Biochemist: What are the two sequences?

Structural biologist: The target is a head-to-tail stopper protein: MERIDVWRGEAETDADGNTVQGPLTLITSFDGLVAPASTPETVSEESSGVTFDHTIYIRSAEPTGILDTDLIGVRGRRVPVDGVVCEWRKHDGTHVGDVVNVKLKEG

The starting binder is a nanobody, numbered sequentially rather than by an antibody scheme: DVQLVESGGGVVQPGGSLRLSCVASGYIDDDYLLGWYRQAPGKEREKVAHIAGYSGAYYADSAKGRFTISRDESKNTVYLQMNSLRPEDTAAYYCRAIDVDDEADYWGQGTLVTVSS

The two are predicted to dock like this:
């Protein structure tokens, strides 16, 4: 289990009335299991510096509230959420937690 | 240990459908992350879909709207329903199971899907 931090920029209004993202703030933290998402063996940090691509498994009594626009603090990085946050449920519909994919694609 | 055996691959025309199955030996409970990956010749293996428990499916952009992942607990099986197949879907498809609590990572041997006229 690893510490998972959730960072979010709050909506702000600029001088033109447009909504913009404000400074990132730490919203909350969880303990999660970080599983590699790509190639079969040990994909965590690649020597070629290409992709950080992991699936984070968070057990919680209630939905985590993580948004698909959040940044996830994990293993010393802030990594965007990839796709939507998926609710994990048992066969009988009981909530178990959320599954969050994170992906950082370098150039 | 968990062993995964894929089946359902084959040759199909563009626009066609296939359903892949992945039967697991041993118990797969709700704590497993189950997924399908694919590798085309000369390309890196990529995630196609995953499912946690019985909901919370994720799909890669290339699969959204065409592919559906599901599981059947009574048969200890994970499925990938592939519709509207395209030539670029041609690849070896691999089933993966991750035991979240033990960080154990299991792969099947793969099943080949060829989409050509």
């Amino acid at each position: 289990m690893e510490r998972i931090d959730v960072w979010r920029g709050e909506a702000e209004t600029d001088a033109d009335g447009n909504t913009v993202q404000g400074p990132l703030t730490l919203i909350t933290s969880f303990d999660g299991l970080v599983a590699p998402a790509s190639t079969p063996e040990t994909v965590s940090e690649e020597s070629s510096g290409v992709t950080f691509d992991h699936t984070i498994y968070i057990r919680s009594a209630e939905p985590t509230g993580i948004l698909d626009t959040d940044l996830i603090g994990v293993r010393g990085r802030r990594v965007p959420v990839d796709g939507v946050v998926c609710e994990w449920r048992k066969h009988d519909g009981t909530h178990v937690g959320d599954v969050v994919n994170v992906k950082l694609k370098e150039g | 240990d968990v062993q995964l055996v894929e089946s359902g691959g084959g040759v199909v025309q563009p626009g066609g459908s296939l359903r892949l199955s992945c039967v697991a030996s041993g118990y797969i409970d709700d704590d497993y992350l189950l997924g399908w990956y694919r590798q085309a010749p000369g390309k890196e293996r990529e995630k196609v879909a995953h499912i946690a428990g019985y909901s919370g499916a994720y799909y890669a952009d290339s699969a959204k709207g065409r592919f559906t992942i599901s599981r059947d607990e009574s048969k200890n099986t994970v499925y990938l329903q592939m519709n509207s197949l395209r030539p670029e879907d041609t690849a070896a498809y691999y089933c993966r199971a991750i035991d979240v609590d033990d960080e154990a990572d299991y792969w099947g041997q793969g099943t080949l899907v060829t989409v050509s006229s």

Biochemist: And the site?

Structural biologist: It spans target strands bearing L33, Y57, R59, C86 to R89 and V99, with nearby loop residues including M1, A37 to P40, K90 and H91. All structures and outcomes here are computed, not measured. The starting nanobody has no reliable placement on the target.

Biochemist: The first trial changes the binder's L to S at position 33 in CDR1, G to Y at 53 in CDR2 and D to W at 101 in CDR3. How does it fare?

Structural biologist: It ranks worse, so the start remains the current lead. Neither design docks convincingly, leaving no contacts to explain the difference.

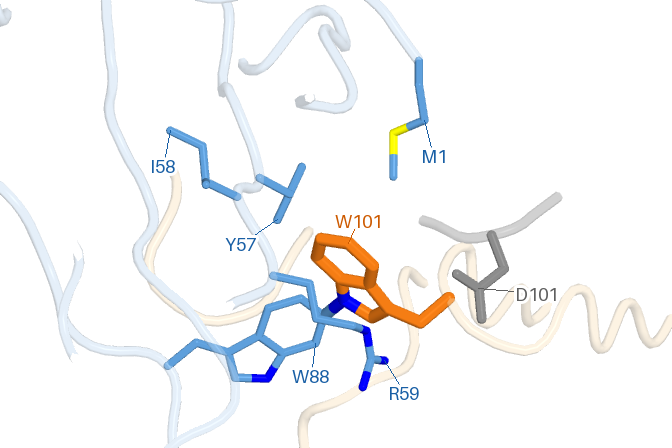
D to W at position 101 near target Y57, R59 and W88, with the old side chain gray, the new one orange and target residues blue. Only one of the repeated predictions is pictured each time, with dashes for its possible hydrogen bonds; the text goes by what most predictions agree on, which may be fewer bonds.

Biochemist: What about A to P at position 52, in CDR2?

Structural biologist: The ranking is essentially unchanged. Proline restricts the backbone, but the placement stays uncertain and the substitution is not kept.

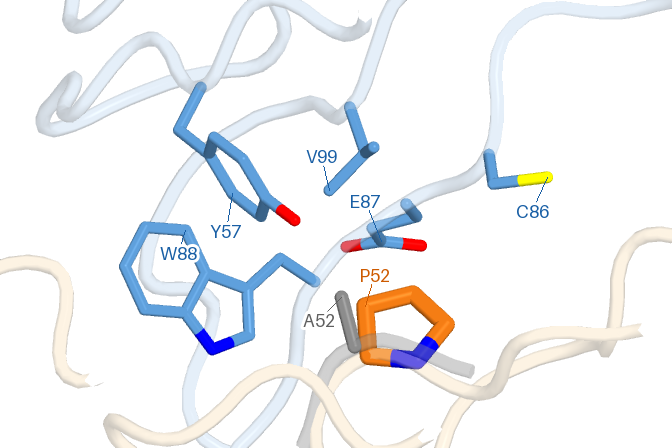
A to P at position 52, with target C86, W88 and V99.

Biochemist: And Y to W at position 58, also in CDR2?

Structural biologist: That ranks better and becomes the current lead. A credible complex appears, with the binder's W58 hydrogen-bonding to the backbone of target D82 and lying against target N101. The larger ring may help settle the loop, though there are no earlier contacts to compare.

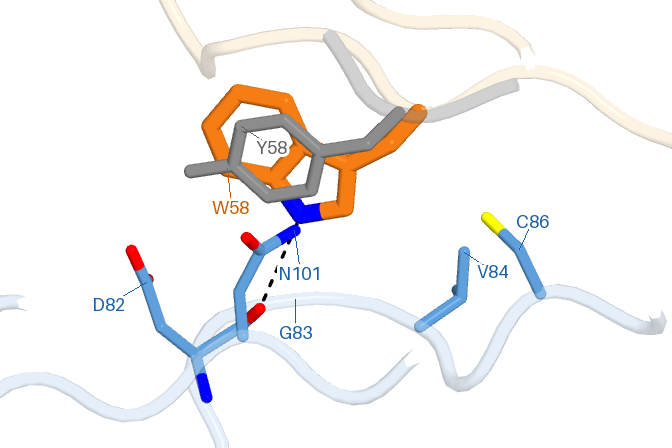
Y to W at position 58, with target D82, C86 and N101.

Biochemist: Next come D to E at position 31 and L to F at 33, both in CDR1, and V to S at 100 in CDR3.

Structural biologist: They make no appreciable difference and are dropped. The longer E31 keeps the salt bridge to target R59 and adds one to K90. F33 stays against target Y57, exchanging T55 for V99. S100 loses valine's contact with target Y57 but hydrogen-bonds to R59. New polar bonds may offset lost packing.

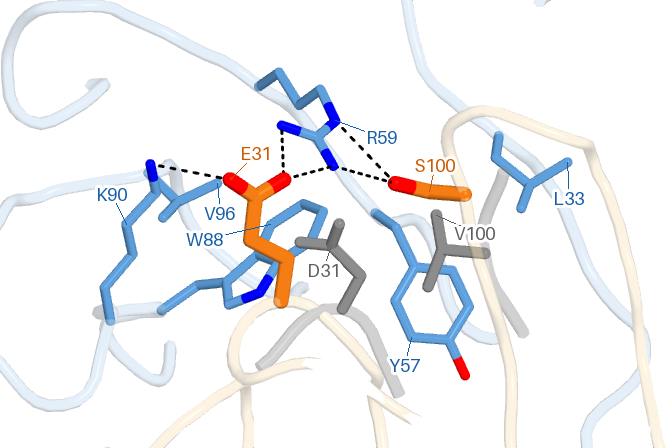
D to E at position 31 and V to S at 100, with target Y57, R59, W88 and K90.

Biochemist: What follows from D to S at position 31, G to S at 53 and S to K at 55?

Structural biologist: A predicted loss, with the docking now uncertain. Serine cannot replace the binder's D31 salt bridge to target R59. Lysine puts a positive charge beside target R89, where S55 bonds to the E87 backbone, and position 53 gains bulk near target W88. Any of these could be responsible.

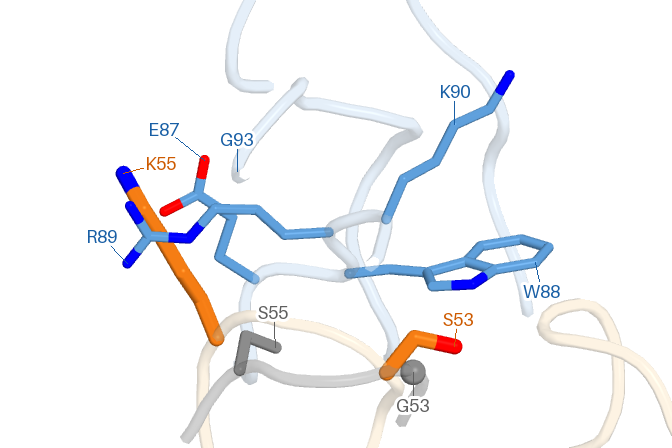
S to K at position 55 and G to S at 53, laid onto the earlier design's pose beside target E87, W88 and R89.

Biochemist: And D to H at position 31, G to A at 53 and V to H at 100?

Structural biologist: This variant ranks far worse and has no dependable placement. The acid facing target R59 is gone again, and a polar ring replaces the valine nestled against target L33, Y57 and W88. Both are plausible costs, but neither is separated from the alanine.

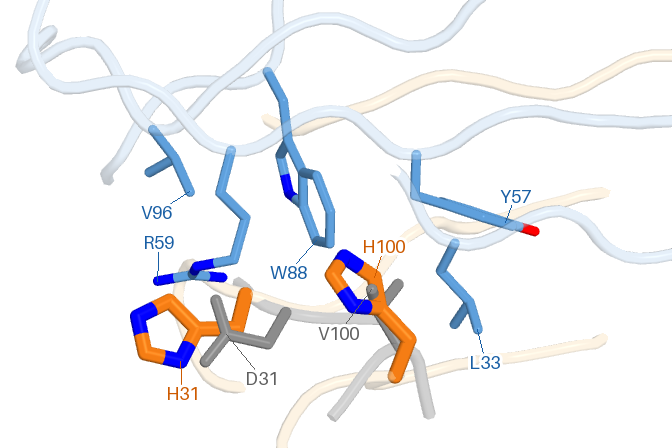
V to H at position 100 and D to H at 31, with target L33, Y57, R59 and W88.

Biochemist: What does G to S at position 56 do alone?

Structural biologist: It ranks level with the current lead, which stays. Glycine only grazes target C86 and E87, and serine does little more, brushing R89 too. This CDR2 position seems peripheral.

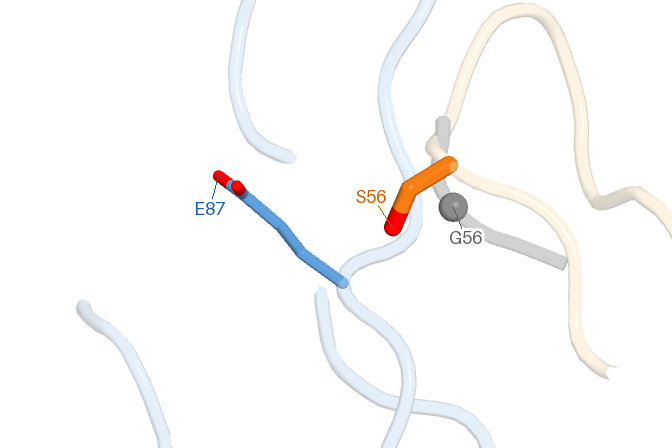
G to S at position 56, beside target E87.

Biochemist: Now Y to D at position 54 in CDR2, with R to Y at 96 and D to V at 105 in CDR3?

Structural biologist: The combination underperforms in silico, and no clear complex forms. In the current lead, Y54 rests on target K90 and H91, R96 hydrogen-bonds to the backbone of target P36 and A37, and D105 scarcely reaches the target. Losing arginine's long reach to backbone oxygens may matter, but it is not tested alone.

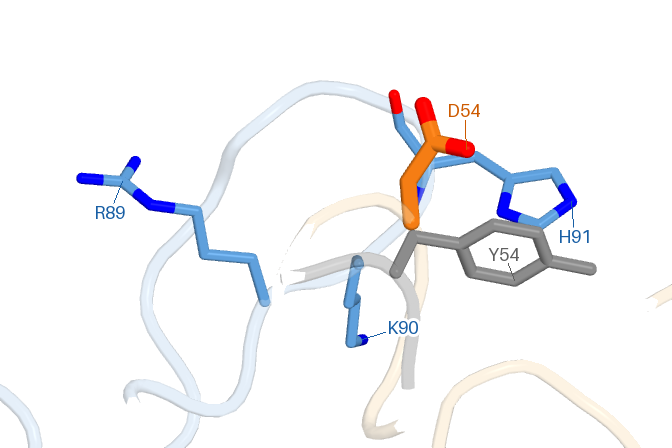
Y to D at position 54, with target R89, K90 and H91.

Biochemist: How about L to R at position 33, S to R at 55 and E to R at 103 in CDR3?

Structural biologist: A large predicted loss, without a trustworthy pose. The binder's L33 ordinarily sits on target T55 and Y57, S55 on target R89, and E103 on the target's own L33. Added positive charge probably suits neither the hydrophobic patch nor the basic residues around it.

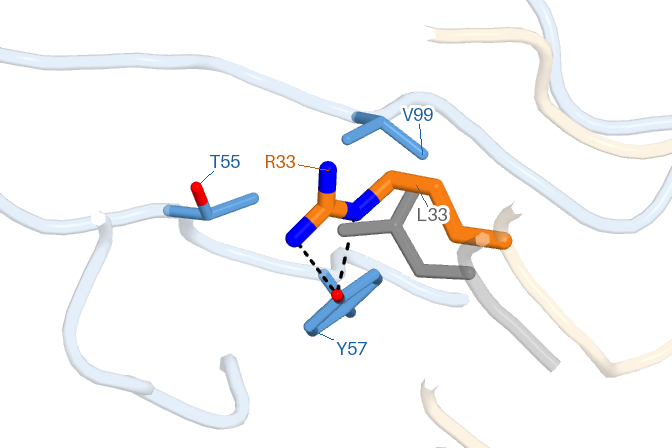
L to R at position 33, with target T55, Y57 and V99.

Biochemist: Then S to L at position 55, A to P at 57 and V to I at 100?

Structural biologist: These rank far worse, and the placement is again unresolved. Leucine lacks the hydroxyl suited to bonding with the target's E87 backbone, proline may distort CDR2 near target C86, and isoleucine may crowd target Y57 and W88. The blame cannot be divided.

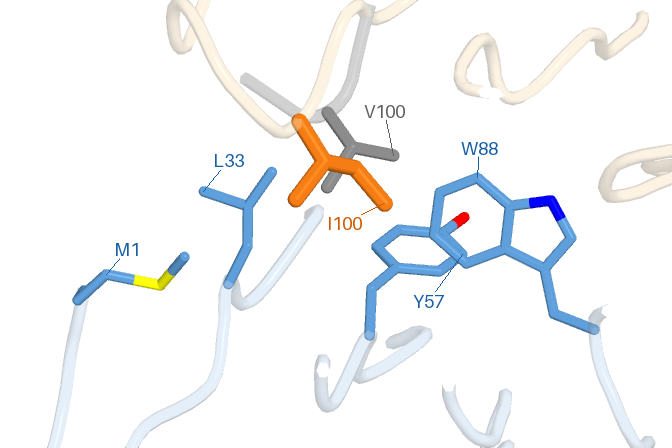
V to I at position 100, with target M1, L33, Y57 and W88.

Biochemist: What happens with A to P at position 52, G to S at 56 and W to L at 58?

Structural biologist: The predicted gain is large, and all three enter the current lead. P52 lies against target W88 and V99 as alanine does, while S56 makes no lasting contact. L58 gives up tryptophan's contacts with target D82 and N101 and settles on C86. In CDR1, D31 takes over from D30 a backbone hydrogen bond to target W88. The first two substitutions are neutral alone, which might suggest leucine, but proline could act differently in a docked loop, so the credit stays with the combination.

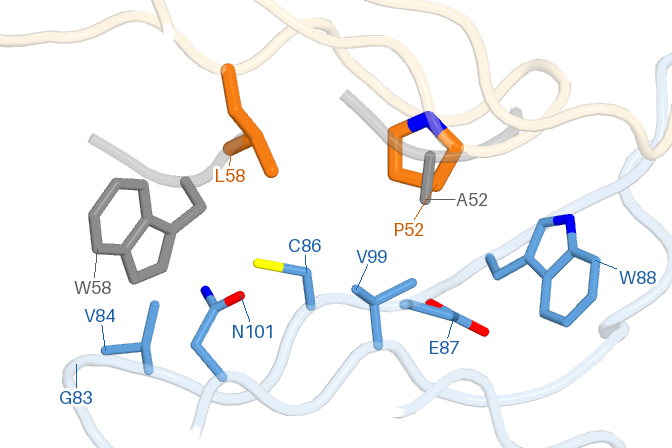
A to P at position 52 and W to L at 58, with target C86, W88, V99 and N101.

Biochemist: Next is Y to G at position 54, L to W at 58 and D to I at 99 in CDR3.

Structural biologist: The result is about even, so nothing is kept. G54 loses the ring's packing on target K90 and H91 but retains the backbone bond to R89, which needs no side chain. The binder's D30 gains a hydrogen bond to H91, perhaps compensating. W58 touches target C86 as leucine does, and neither residue at 99 holds a contact.

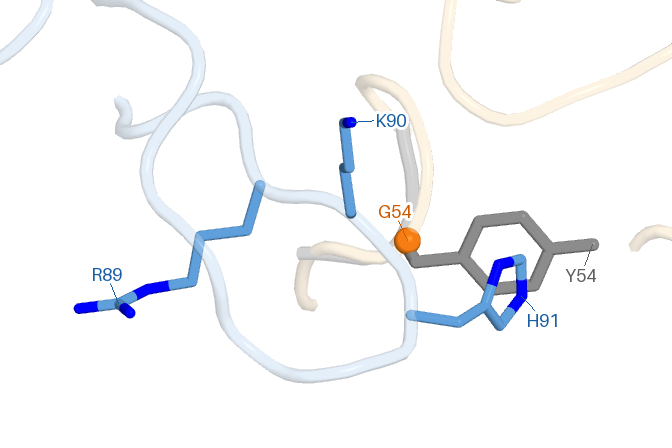
Y to G at position 54, with target R89, K90 and H91.

Biochemist: And Y to F at position 54 alone?

Structural biologist: It ranks worse and is discarded. Phenylalanine keeps the backbone bond to target R89 and the packing on K90 and H91, so the contacts do not explain the loss. Nor does the hydroxyl seem essential, since the glycine variant holds level.

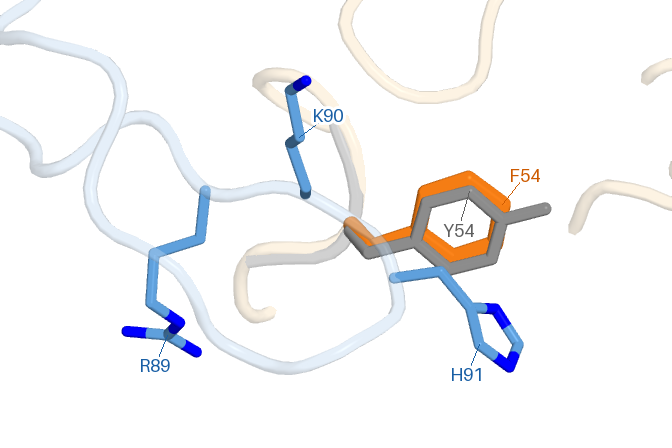
Y to F at position 54, with target R89, K90 and H91.

Biochemist: What about Y to G at position 54, A to T at 57 and D to I at 99?

Structural biologist: Neither gain nor loss is predicted, and the current lead stands. G54 again bonds to the target's R89 backbone, I99 stays out of contact, and T57 merely skims target C86. The binder's H50 picks up target V99, while S55 loses its bond to target E87.

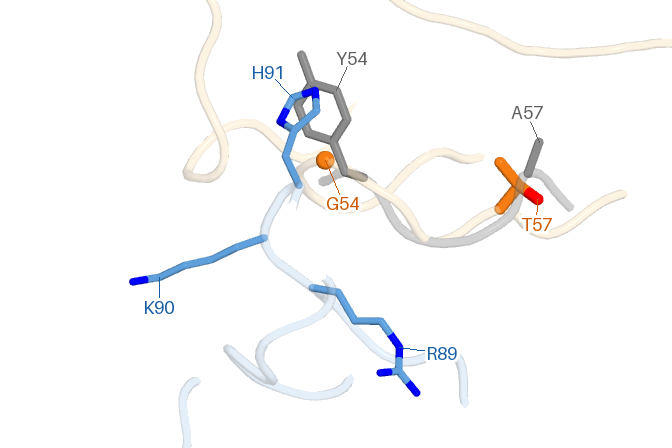
Y to G at position 54 and A to T at 57, with target R89, K90 and H91.

Biochemist: And Y to G at position 54, L to Y at 58 and D to I at 99?

Structural biologist: This outperforms the current lead in silico and replaces it. G54 and I99 behave as before. Y58 keeps leucine's contact with target C86 and adds a hydrogen bond to the E87 backbone, while the binder's H50 meets target C86 and V99. The earlier, level variant with W58 differs only here, so tyrosine is favored in this setting, plausibly through its hydroxyl. The undocked start also has Y58, so the surrounding substitutions evidently matter.

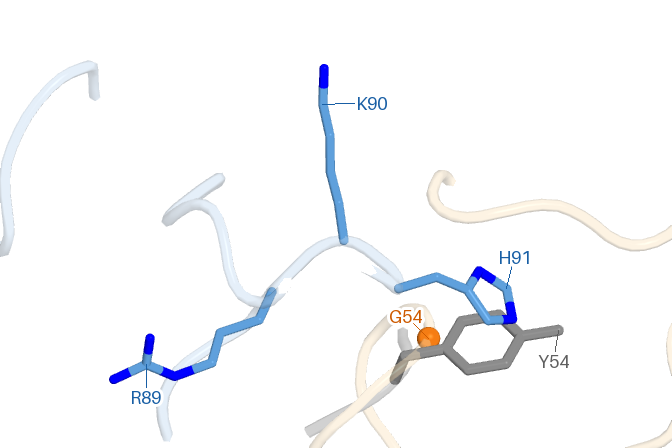
Y to G at position 54, with target R89, K90 and H91.

Biochemist: What comes of L to Y at position 33, R to W at 96 and D to Q at 101?

Structural biologist: The variant ranks far worse and loses its defined placement. Neutral glutamine cannot keep D101's salt bridge with target R59. Tryptophan is unlikely to reproduce R96's bonds to the target's P36 and A37 backbone, and tyrosine may crowd target Y57 and W88 where leucine fits. Their separate effects are unknown.

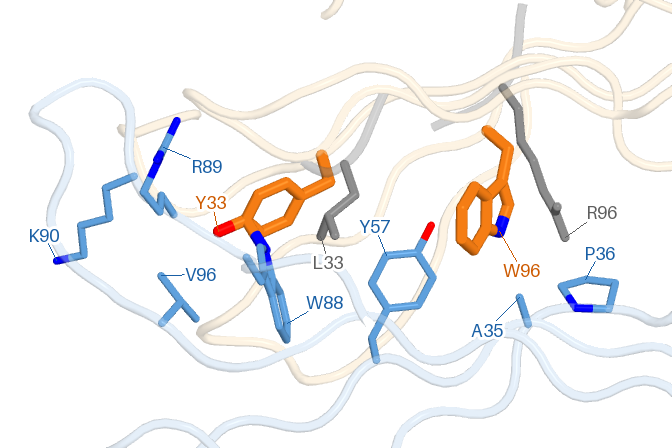
R to W at position 96 and L to Y at 33, with target P36, Y57 and W88.

Biochemist: Which design is best overall?

Structural biologist: The one carrying P52, G54, S56, Y58 and I99, four substitutions from the start. It ranks far better than the start and has a confidently predicted interface: DVQLVESGGGVVQPGGSLRLSCVASGYIDDDYLLGWYRQAPGKEREKVAHIPGGSSAYYADSAKGRFTISRDESKNTVYLQMNSLRPEDTAAYYCRAIIVDDEADYWGQGTLVTVSS

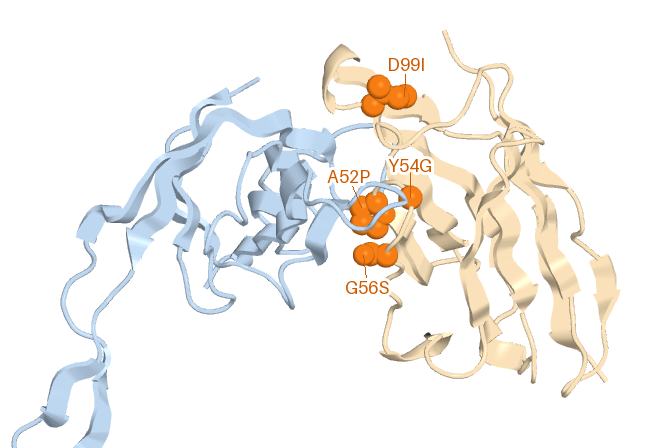
The whole final complex, with the target pale blue, the binder pale orange and side chains that differ from the start as orange spheres.

Biochemist: So what does this target want from a binder?

Structural biologist: The predictions favor a hydrophobic center with polar anchors around it. The binder's L33, P52, I98 and V100 cover target Y57 and W88, while acidic D31 and D101 pair with target R59. CDR2 follows the target's C86 to H91 stretch through backbone bonds from P52 and G54, a small polar S55, and Y58 supplying both a ring and a hydrogen bond. The binder's D30 engages target H91, R96 reaches the target's P36 and A37 backbone, and framework Y37, R45 and W107 cover target S38 to P40.

The predictions disfavor phenylalanine in place of tyrosine at 54. They also disfavor variants that remove the acids at 31 or 101, replace R96, put long side chains at 55, enlarge V100 or add positive charge, although those warnings all rest on combined substitutions.